User: A tryptophan on a helix stands out in this site on a PIN domain-containing protein from Cyanobacteriota. My binder is a nanobody, numbered sequentially along its chain.

Target: MVDLYILDTDCVSLILYNQPQLIANTAKHQVAITIVTVQELFNGWVNRINDTSQINNLPQLYSKFWTTVKYLQTMEILDFTPEADHCLKQLLTNNPPLRKNRLQKDMRIGAIALSIGATVVTRNQKDFTQIPRLKIEDWTL

Starting nanobody: QVQLQESGGGLVQAGGSLRLSCAVSGITFSDNDMYWYRQAPGKQRELVAIIDSDGDTKYADSAKGRFTISRDNTKNTVYLQMDNLKPEDTAVYYCNAVEFIFGYWGQGTQVTVSS

Predicted starting complex, target first:
């Protein structure tokens, strides 16, 4: 059985930045991202491009955004399925502190991972370790 | 403009100590993870230490027990305390900030450890 690894949004940001250890580890494993990470990346781009202080930087911003789009086209992107939604609802019902608004995107990523038995790759272990039975790795060191 | 400026490098005898500083401007420092890298002549740049926005730290094996990364959000500065220095620690040390998918580097500060 080949293990599947889900990169969280911070890991994808580091890959797009070109962090060497993380890139090397992605080449060794079967990796995917989630549609939640796609949402977060696009929110980040919308916020930066709409920032009026960036008016003199638009060609550079759109070029890097285009690079992000090209990268996403190469990735396996996992959907937020009914099975993931069931996992999420059980998770939040059974663990009220995880209902905090700031955690919800991480909880959605974790729920997708639980629903298919995948491991989450993250630098932010403290938020993901709160999810029972979730397998977590950090590939930056 | 984002600017990172390293300082505190120099020549030191083996077994000695140095404290590197990196002053950061042009980003919201308290929200960003900070990194120290080093690059010895003829070698690839390698990650030495990480400190996240919450102050949690991680270290490469070569640095554990000897180096301490810290941050002062009131001064927008990240530090690398290097103790028990060895000749193999000789390198240019770079601080690095990543904001979203954008990476920013300082110019580096030379650390030379003589035997």
């Amino acid at each position: 059985m080949v293990d599947l690894y889900i990169l969280d949004t911070d890991c994808v940001s580091l890959i797009l930045y070109n962090q060497p250890q993380l890139i090397a580890n992605t080449a060794k494993h079967q990796v995917a991202i989630t549609i939640v990470t796609v949402q977060e990346l696009f929110n980040g781009w919308v916020n930066r491009i709409n920032d009026t202080s960036q008016i003199n930087n638009l060609p550079q911003l759109y070029s890097k955004f285009w690079t992000t789009v090209k990268y996403l086209q190469t990735m396996e992107i996992l959907d937020f399925t009914p099975e993931a939604d069931h996992c999420l609802k059980q998770l939040l019902t059974n663990n009220p502190p995880l209902r905090k608004n700031r955690l919800q995107k991480d909880m959605r990523i974790g729920a997708i991972a639980l629903s298919i038995g995948a491991t989450v790759v993250t630098r932010n272990q403290k938020d993901f370790t709160q999810i029972p039975r979730l397998k977590i790795e950090d590939w930056t060191l | 403009q984002v600017q990172l400026q390293e300082s505190g490098g120099g020549l030191v005898q083996a077994g000695g100590s140095l404290r590197l500083s990196c002053a950061v401007s042009g980003i919201t420092f308290s929200d960003n993870d900070m990194y120290w890298y080093r690059q010895a002549p003829g070698k690839q740049r390698e990650l030495v230490a990480i400190i996240d926005s919450d102050g949690d730290t991680k270290y490469a094996d070569s640095a554990k027990g000897r180096f301490t990364i810290s941050r002062d959000n009131t001064k927008n500065t990240v530090y690398l305390q290097m103790d028990n220095l060895k000749p193999e620690d000789t390198a240019v040390y770079y601080c690095n900030a990543v904001e979203f998918i954008f990476g920013y580097w300082g110019q580096g500060t030379q650390v030379t450890v003589s035997s």

Advisor: The structures and binding effects here all come from computation, with no assay behind them. Each variant makes substitutions in the reference, the best binder so far.

User: Does Ile50 to Val with Phe100 to His help or hurt binding?

Advisor: It is predicted to hurt. These positions lie in CDR2 and CDR3, respectively, but neither design is placed reliably on the target, so contacts cannot explain the loss.

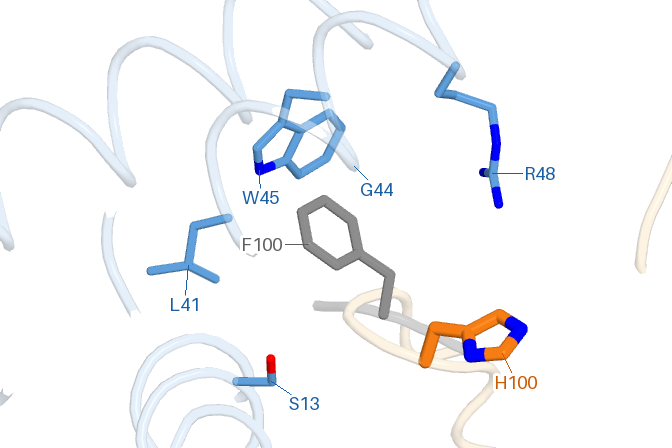
Phe100 to His, with the old side chain gray, the new one orange, and target residues including Leu41 and Trp45 blue. The close-ups each come from a single predicted structure, whose polar contacts are dashed; a bond that most other predictions lack is treated as absent in the text.

User: Should I prioritize Tyr35 to Phe, Asp54 to Glu, Ile101 to Leu and Phe102 to Glu together?

Advisor: Yes, predicted binding rises, and this becomes the reference. A defined complex emerges: Phe35 in CDR1 meets target Leu14, and Leu101 in CDR3 nestles among target residues including Leu16, Leu41 and Trp45. Binder Glu54 and Glu102 form salt bridges with target Lys126 and Lys64, respectively. Nonpolar packing and charge pairing may both contribute, but no substitution is isolated.

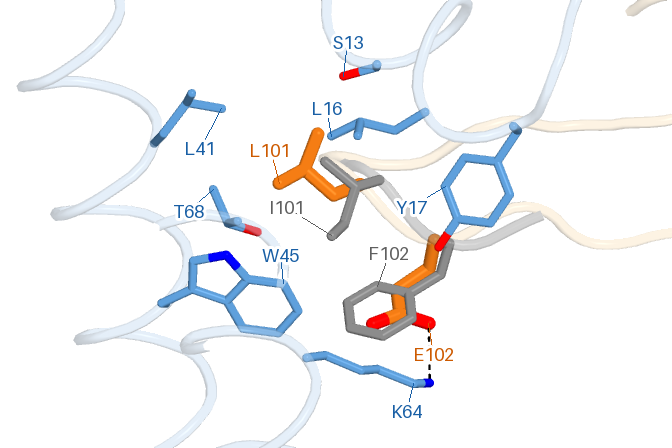
Ile101 to Leu and Phe102 to Glu, with target Leu41, Trp45 and Lys64.

User: True or false: Lys58 to Arg boosts affinity.

Advisor: False; predicted affinity falls. Lys58 in CDR2 pairs with target Asp138. Arginine keeps the charge, yet the variant has no dependable placement, so its broader tip may fit less well.

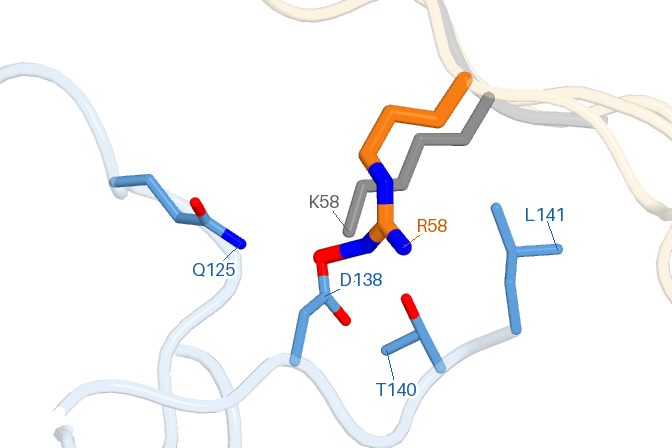
Lys58 to Arg, with target Asp138, Thr140 and Leu141.

User: Does Phe35 to Tyr with Glu102 to Phe give the target a stronger partner?

Advisor: No, a far weaker one is predicted. Phe35 touches target Leu14 and Glu102 pairs with target Lys64, whereas the double reversion leaves the complex uncertain. Adding a hydroxyl beside leucine or losing the salt bridge could be responsible.

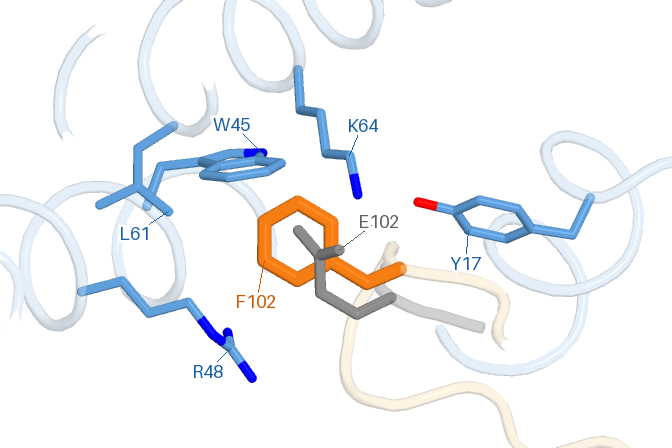
Glu102 to Phe, with target Arg48 and Lys64.

User: How does a variant with Phe35 to His, Tyr59 to Arg, Phe100 to Tyr and Gly103 to Asn bind?

Advisor: Far more weakly than the reference, by prediction, and without a settled position. Binder Tyr59 and Gly103 only graze the target, but Phe35 contacts target Leu14, and Phe100 lies against target Leu41, Gly44, Trp45 and Arg48. More polar rings may suit those surfaces poorly.

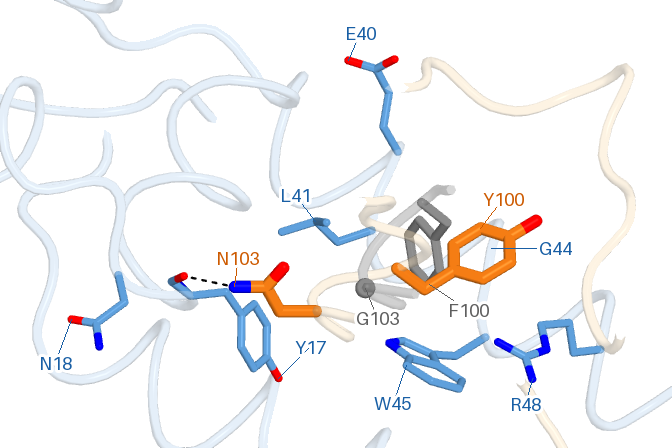
Phe100 to Tyr and Gly103 to Asn, with target Tyr17, Leu41 and Trp45.

User: Sort Gly103 to Ser: stronger binder, weaker binder or no change.

Advisor: Essentially no predicted change, so the reference stays. This CDR3 glycine skims target Tyr17, and serine rests more fully against it without evident benefit.

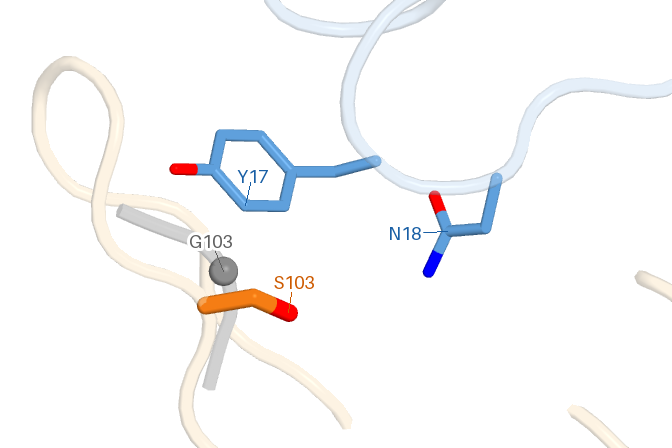
Gly103 to Ser, with target Tyr17 and Asn18.

User: Does Glu99 to Lys help or hurt?

Advisor: It helps predicted binding and is carried forward. Glu99 in CDR3 brushes target Arg48, while lysine makes no lasting contact, so the benefit may be indirect. Neighboring Phe100 shifts its backbone hydrogen bond from target Ser13 to Arg48, and its packing from target Gly44 and Trp45 to Thr9 and Ser13.

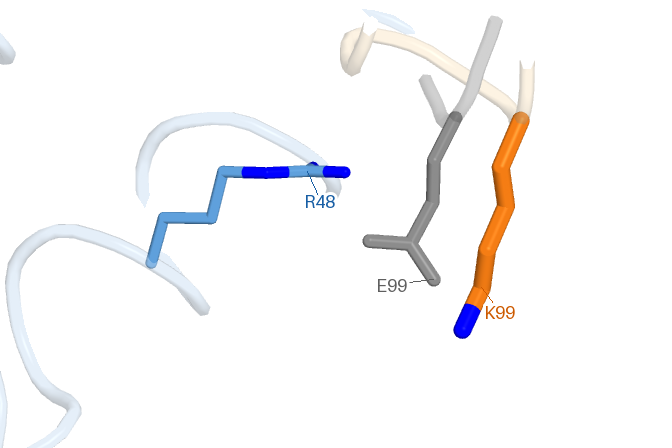
Glu99 to Lys, with target Arg48.

User: Should I prioritize Lys58 to Gly with Leu101 to Trp?

Advisor: No, predicted binding falls sharply, and no reliable complex remains. Glycine cannot replace Lys58's salt bridge to target Asp138 or its packing against Leu141. Binder Leu101 sits against target Gly44, Trp45 and Arg48, where tryptophan may be too bulky. Either substitution could account for the loss.

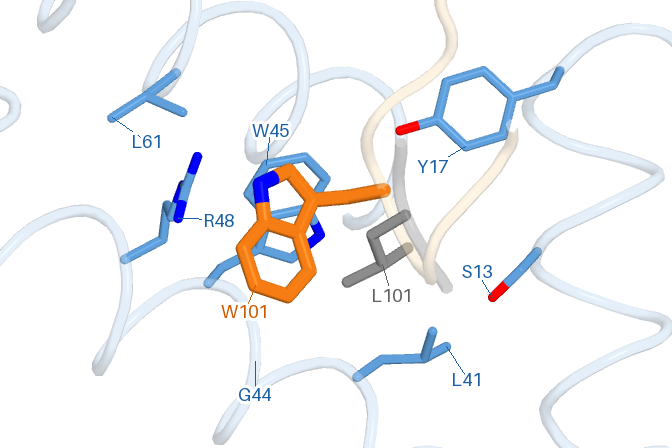
Leu101 to Trp, with target Gly44, Trp45 and Arg48.

User: True or false: Lys58 to Arg with Val98 to Phe raises affinity.

Advisor: False; computed affinity drops. In CDR3, phenylalanine extends valine's contact with target Leu14 to Ser13 and Tyr17. Arg58 retains its target partners Asp138 and Leu141 but approaches target Arg123, where repulsion may offset the added packing.

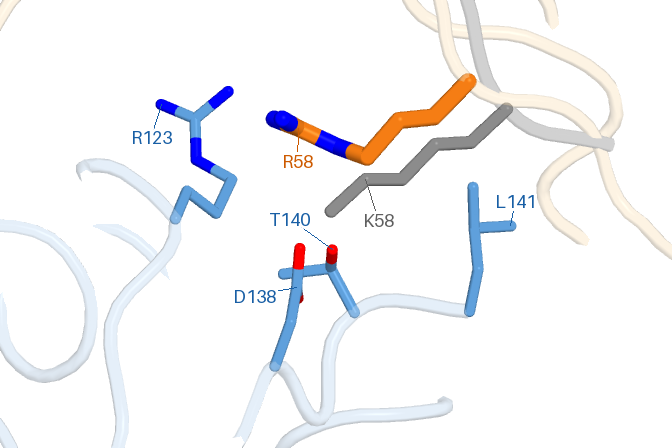
Lys58 to Arg, with target Arg123 and Asp138.

User: Does Lys58 to Arg alone make this reference a stronger partner?

Advisor: No, a weaker one is expected. Like lysine, arginine contacts target Asp138 and Leu141, and binder Phe100 even gains contact with target Glu40. The contacts do not explain this result.

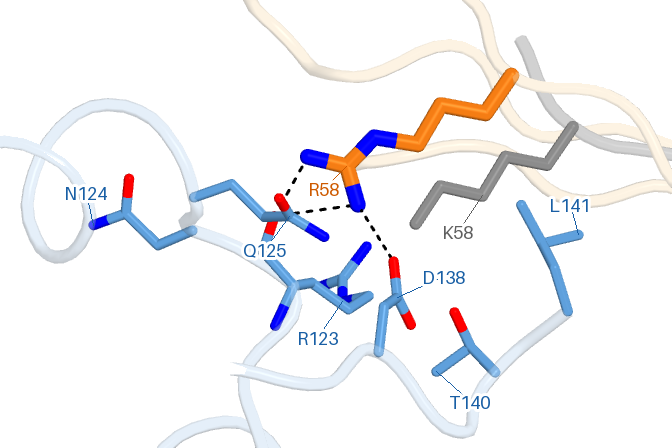
Lys58 to Arg, with target Arg123, Asp138 and Leu141.

User: Describe binding with Phe100 to Tyr and Leu101 to Ile.

Advisor: It is modelled as far weaker, with the binder's position unresolved. In the reference, Phe100 contacts target Thr9, Ser13 and Leu41, while Leu101 makes backbone hydrogen bonds with target Ser13 and Tyr17. An added hydroxyl, or branching nearer the backbone, may disturb this fit.

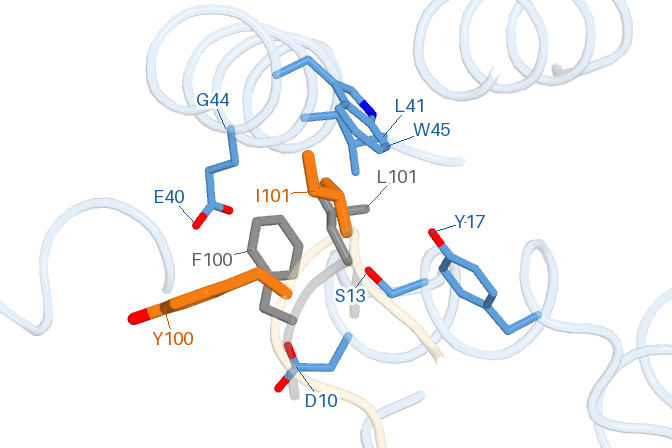
Phe100 to Tyr and Leu101 to Ile, with target Ser13, Leu41 and Trp45.

User: Which bin takes Ser53 to Thr with Gly103 to Ser: stronger, weaker or no change?

Advisor: Stronger, by prediction, and both join the reference. Position 53 in CDR2 has no persistent target contact before or after, while Ser103 improves on glycine's slight contact with target Tyr17. Binder Phe35 and Phe100 gain packing against target Leu14 and Glu40, respectively. Ser103 alone is neutral in an earlier reference, so credit remains uncertain.

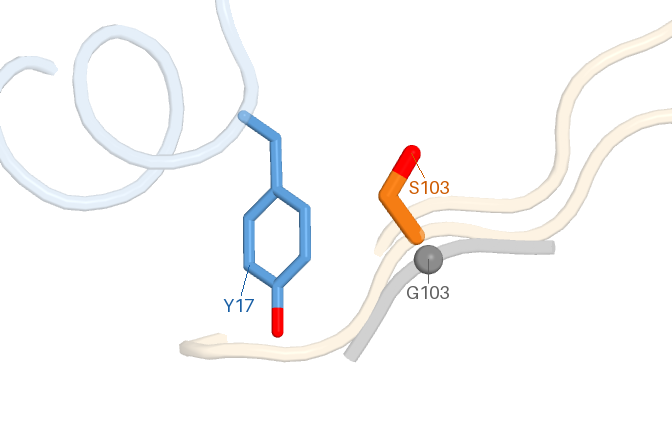
Gly103 to Ser, with target Tyr17.

User: Do Lys58 to Met, Tyr59 to Leu, Leu101 to Ser and Glu102 to Trp together help or hurt?

Advisor: They hurt predicted binding greatly, leaving no trustworthy complex. Tyr59 only brushes target Leu141, but Lys58 and Glu102 pair with target Asp138 and Arg48, respectively, and Leu101 covers target Gly44 and Trp45. Removing those charges and shrinking the leucine plausibly strips away important anchors.

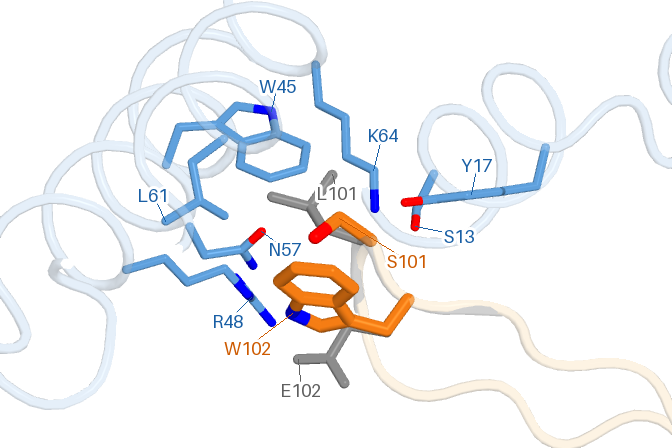
Leu101 to Ser and Glu102 to Trp, overlaid on the reference's pose, with target Trp45 and Arg48.

User: True or false: Lys58 to Arg boosts the current reference's affinity.

Advisor: False; predicted affinity goes down. Arginine preserves the salt bridge to target Asp138 and adds packing against Leu141, which leaves the decline unexplained.

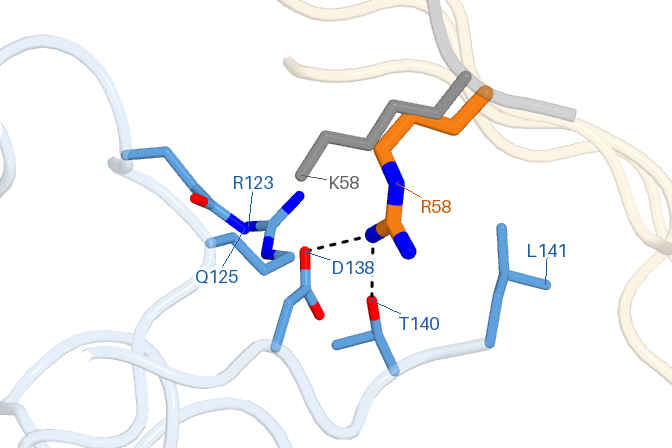
Lys58 to Arg, with target Gln125, Asp138 and Leu141.

User: Does Lys58 to Arg with Val98 to Phe make this reference a stronger partner?

Advisor: Yes, a stronger one is predicted, and both are kept. Phe98 reaches target Ser13 as well as valine's partner, Leu14. Arg58 keeps the bridge to target Asp138, hydrogen-bonds to Thr140 and leans on Leu141. Since arginine alone loses, Phe98 appears to tip the balance. The same pair loses before Thr53 and Ser103 are present, so its value depends on the surrounding sequence.

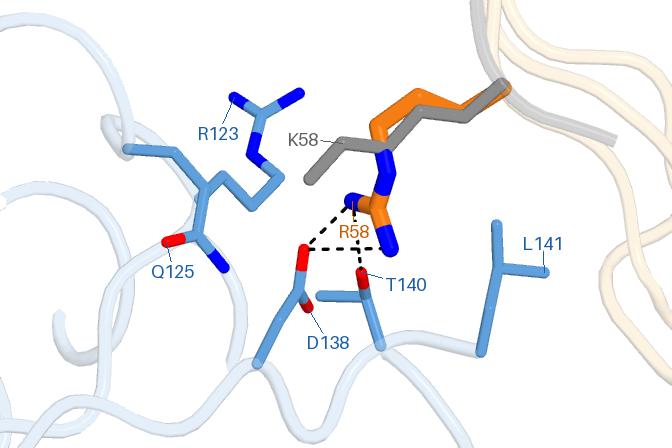
Lys58 to Arg, with target Asp138, Thr140 and Leu141.

User: Which design is best overall, and what does this target want?

Advisor: That last variant, predicted to bind far better than the start: QVQLQESGGGLVQAGGSLRLSCAVSGITFSDNDMFWYRQAPGKQRELVAIIDTEGDTRYADSAKGRFTISRDNTKNTVYLQMDNLKPEDTAVYYCNAFKFLESYWGQGTQVTVSS

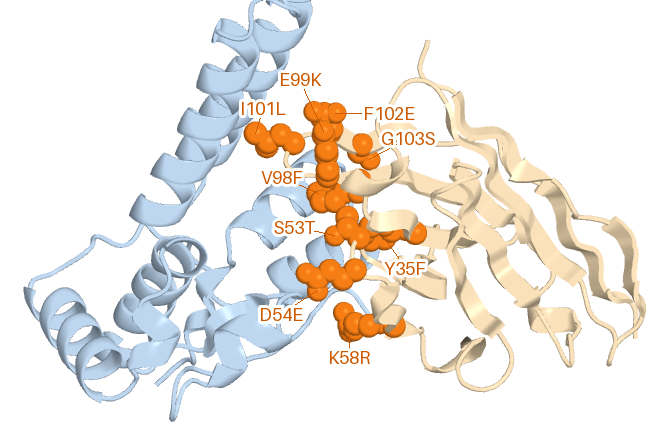
The final complex, with the target pale blue, the binder pale orange and side chains that differ from the start as orange spheres.

The predictions favor a nonpolar core contributed largely by CDR3: Phe98 against target Ser13 and Leu14, Phe100 against Thr9, Ser13, Glu40 and Leu41, and Leu101 against Gly44 and Trp45, reinforced by backbone hydrogen bonds. Binder Phe35 also covers target Leu14, the small Ser103 meets target Tyr17, and binder Leu47 and Ile50 contact target Leu141.

Around that core, they favor complementary charges: binder Asp33, Asp56 and Glu102 face target Arg123, Lys126 and Arg48, respectively. Target Asp138 takes a positive side chain at binder position 58, with arginine winning only alongside Phe98 in the latest background.

They disfavor Lys58 to Arg alone, along with combinations that put more polar rings at binder positions 35 or 100, reshape Leu101, or remove the charges at 58 or 102.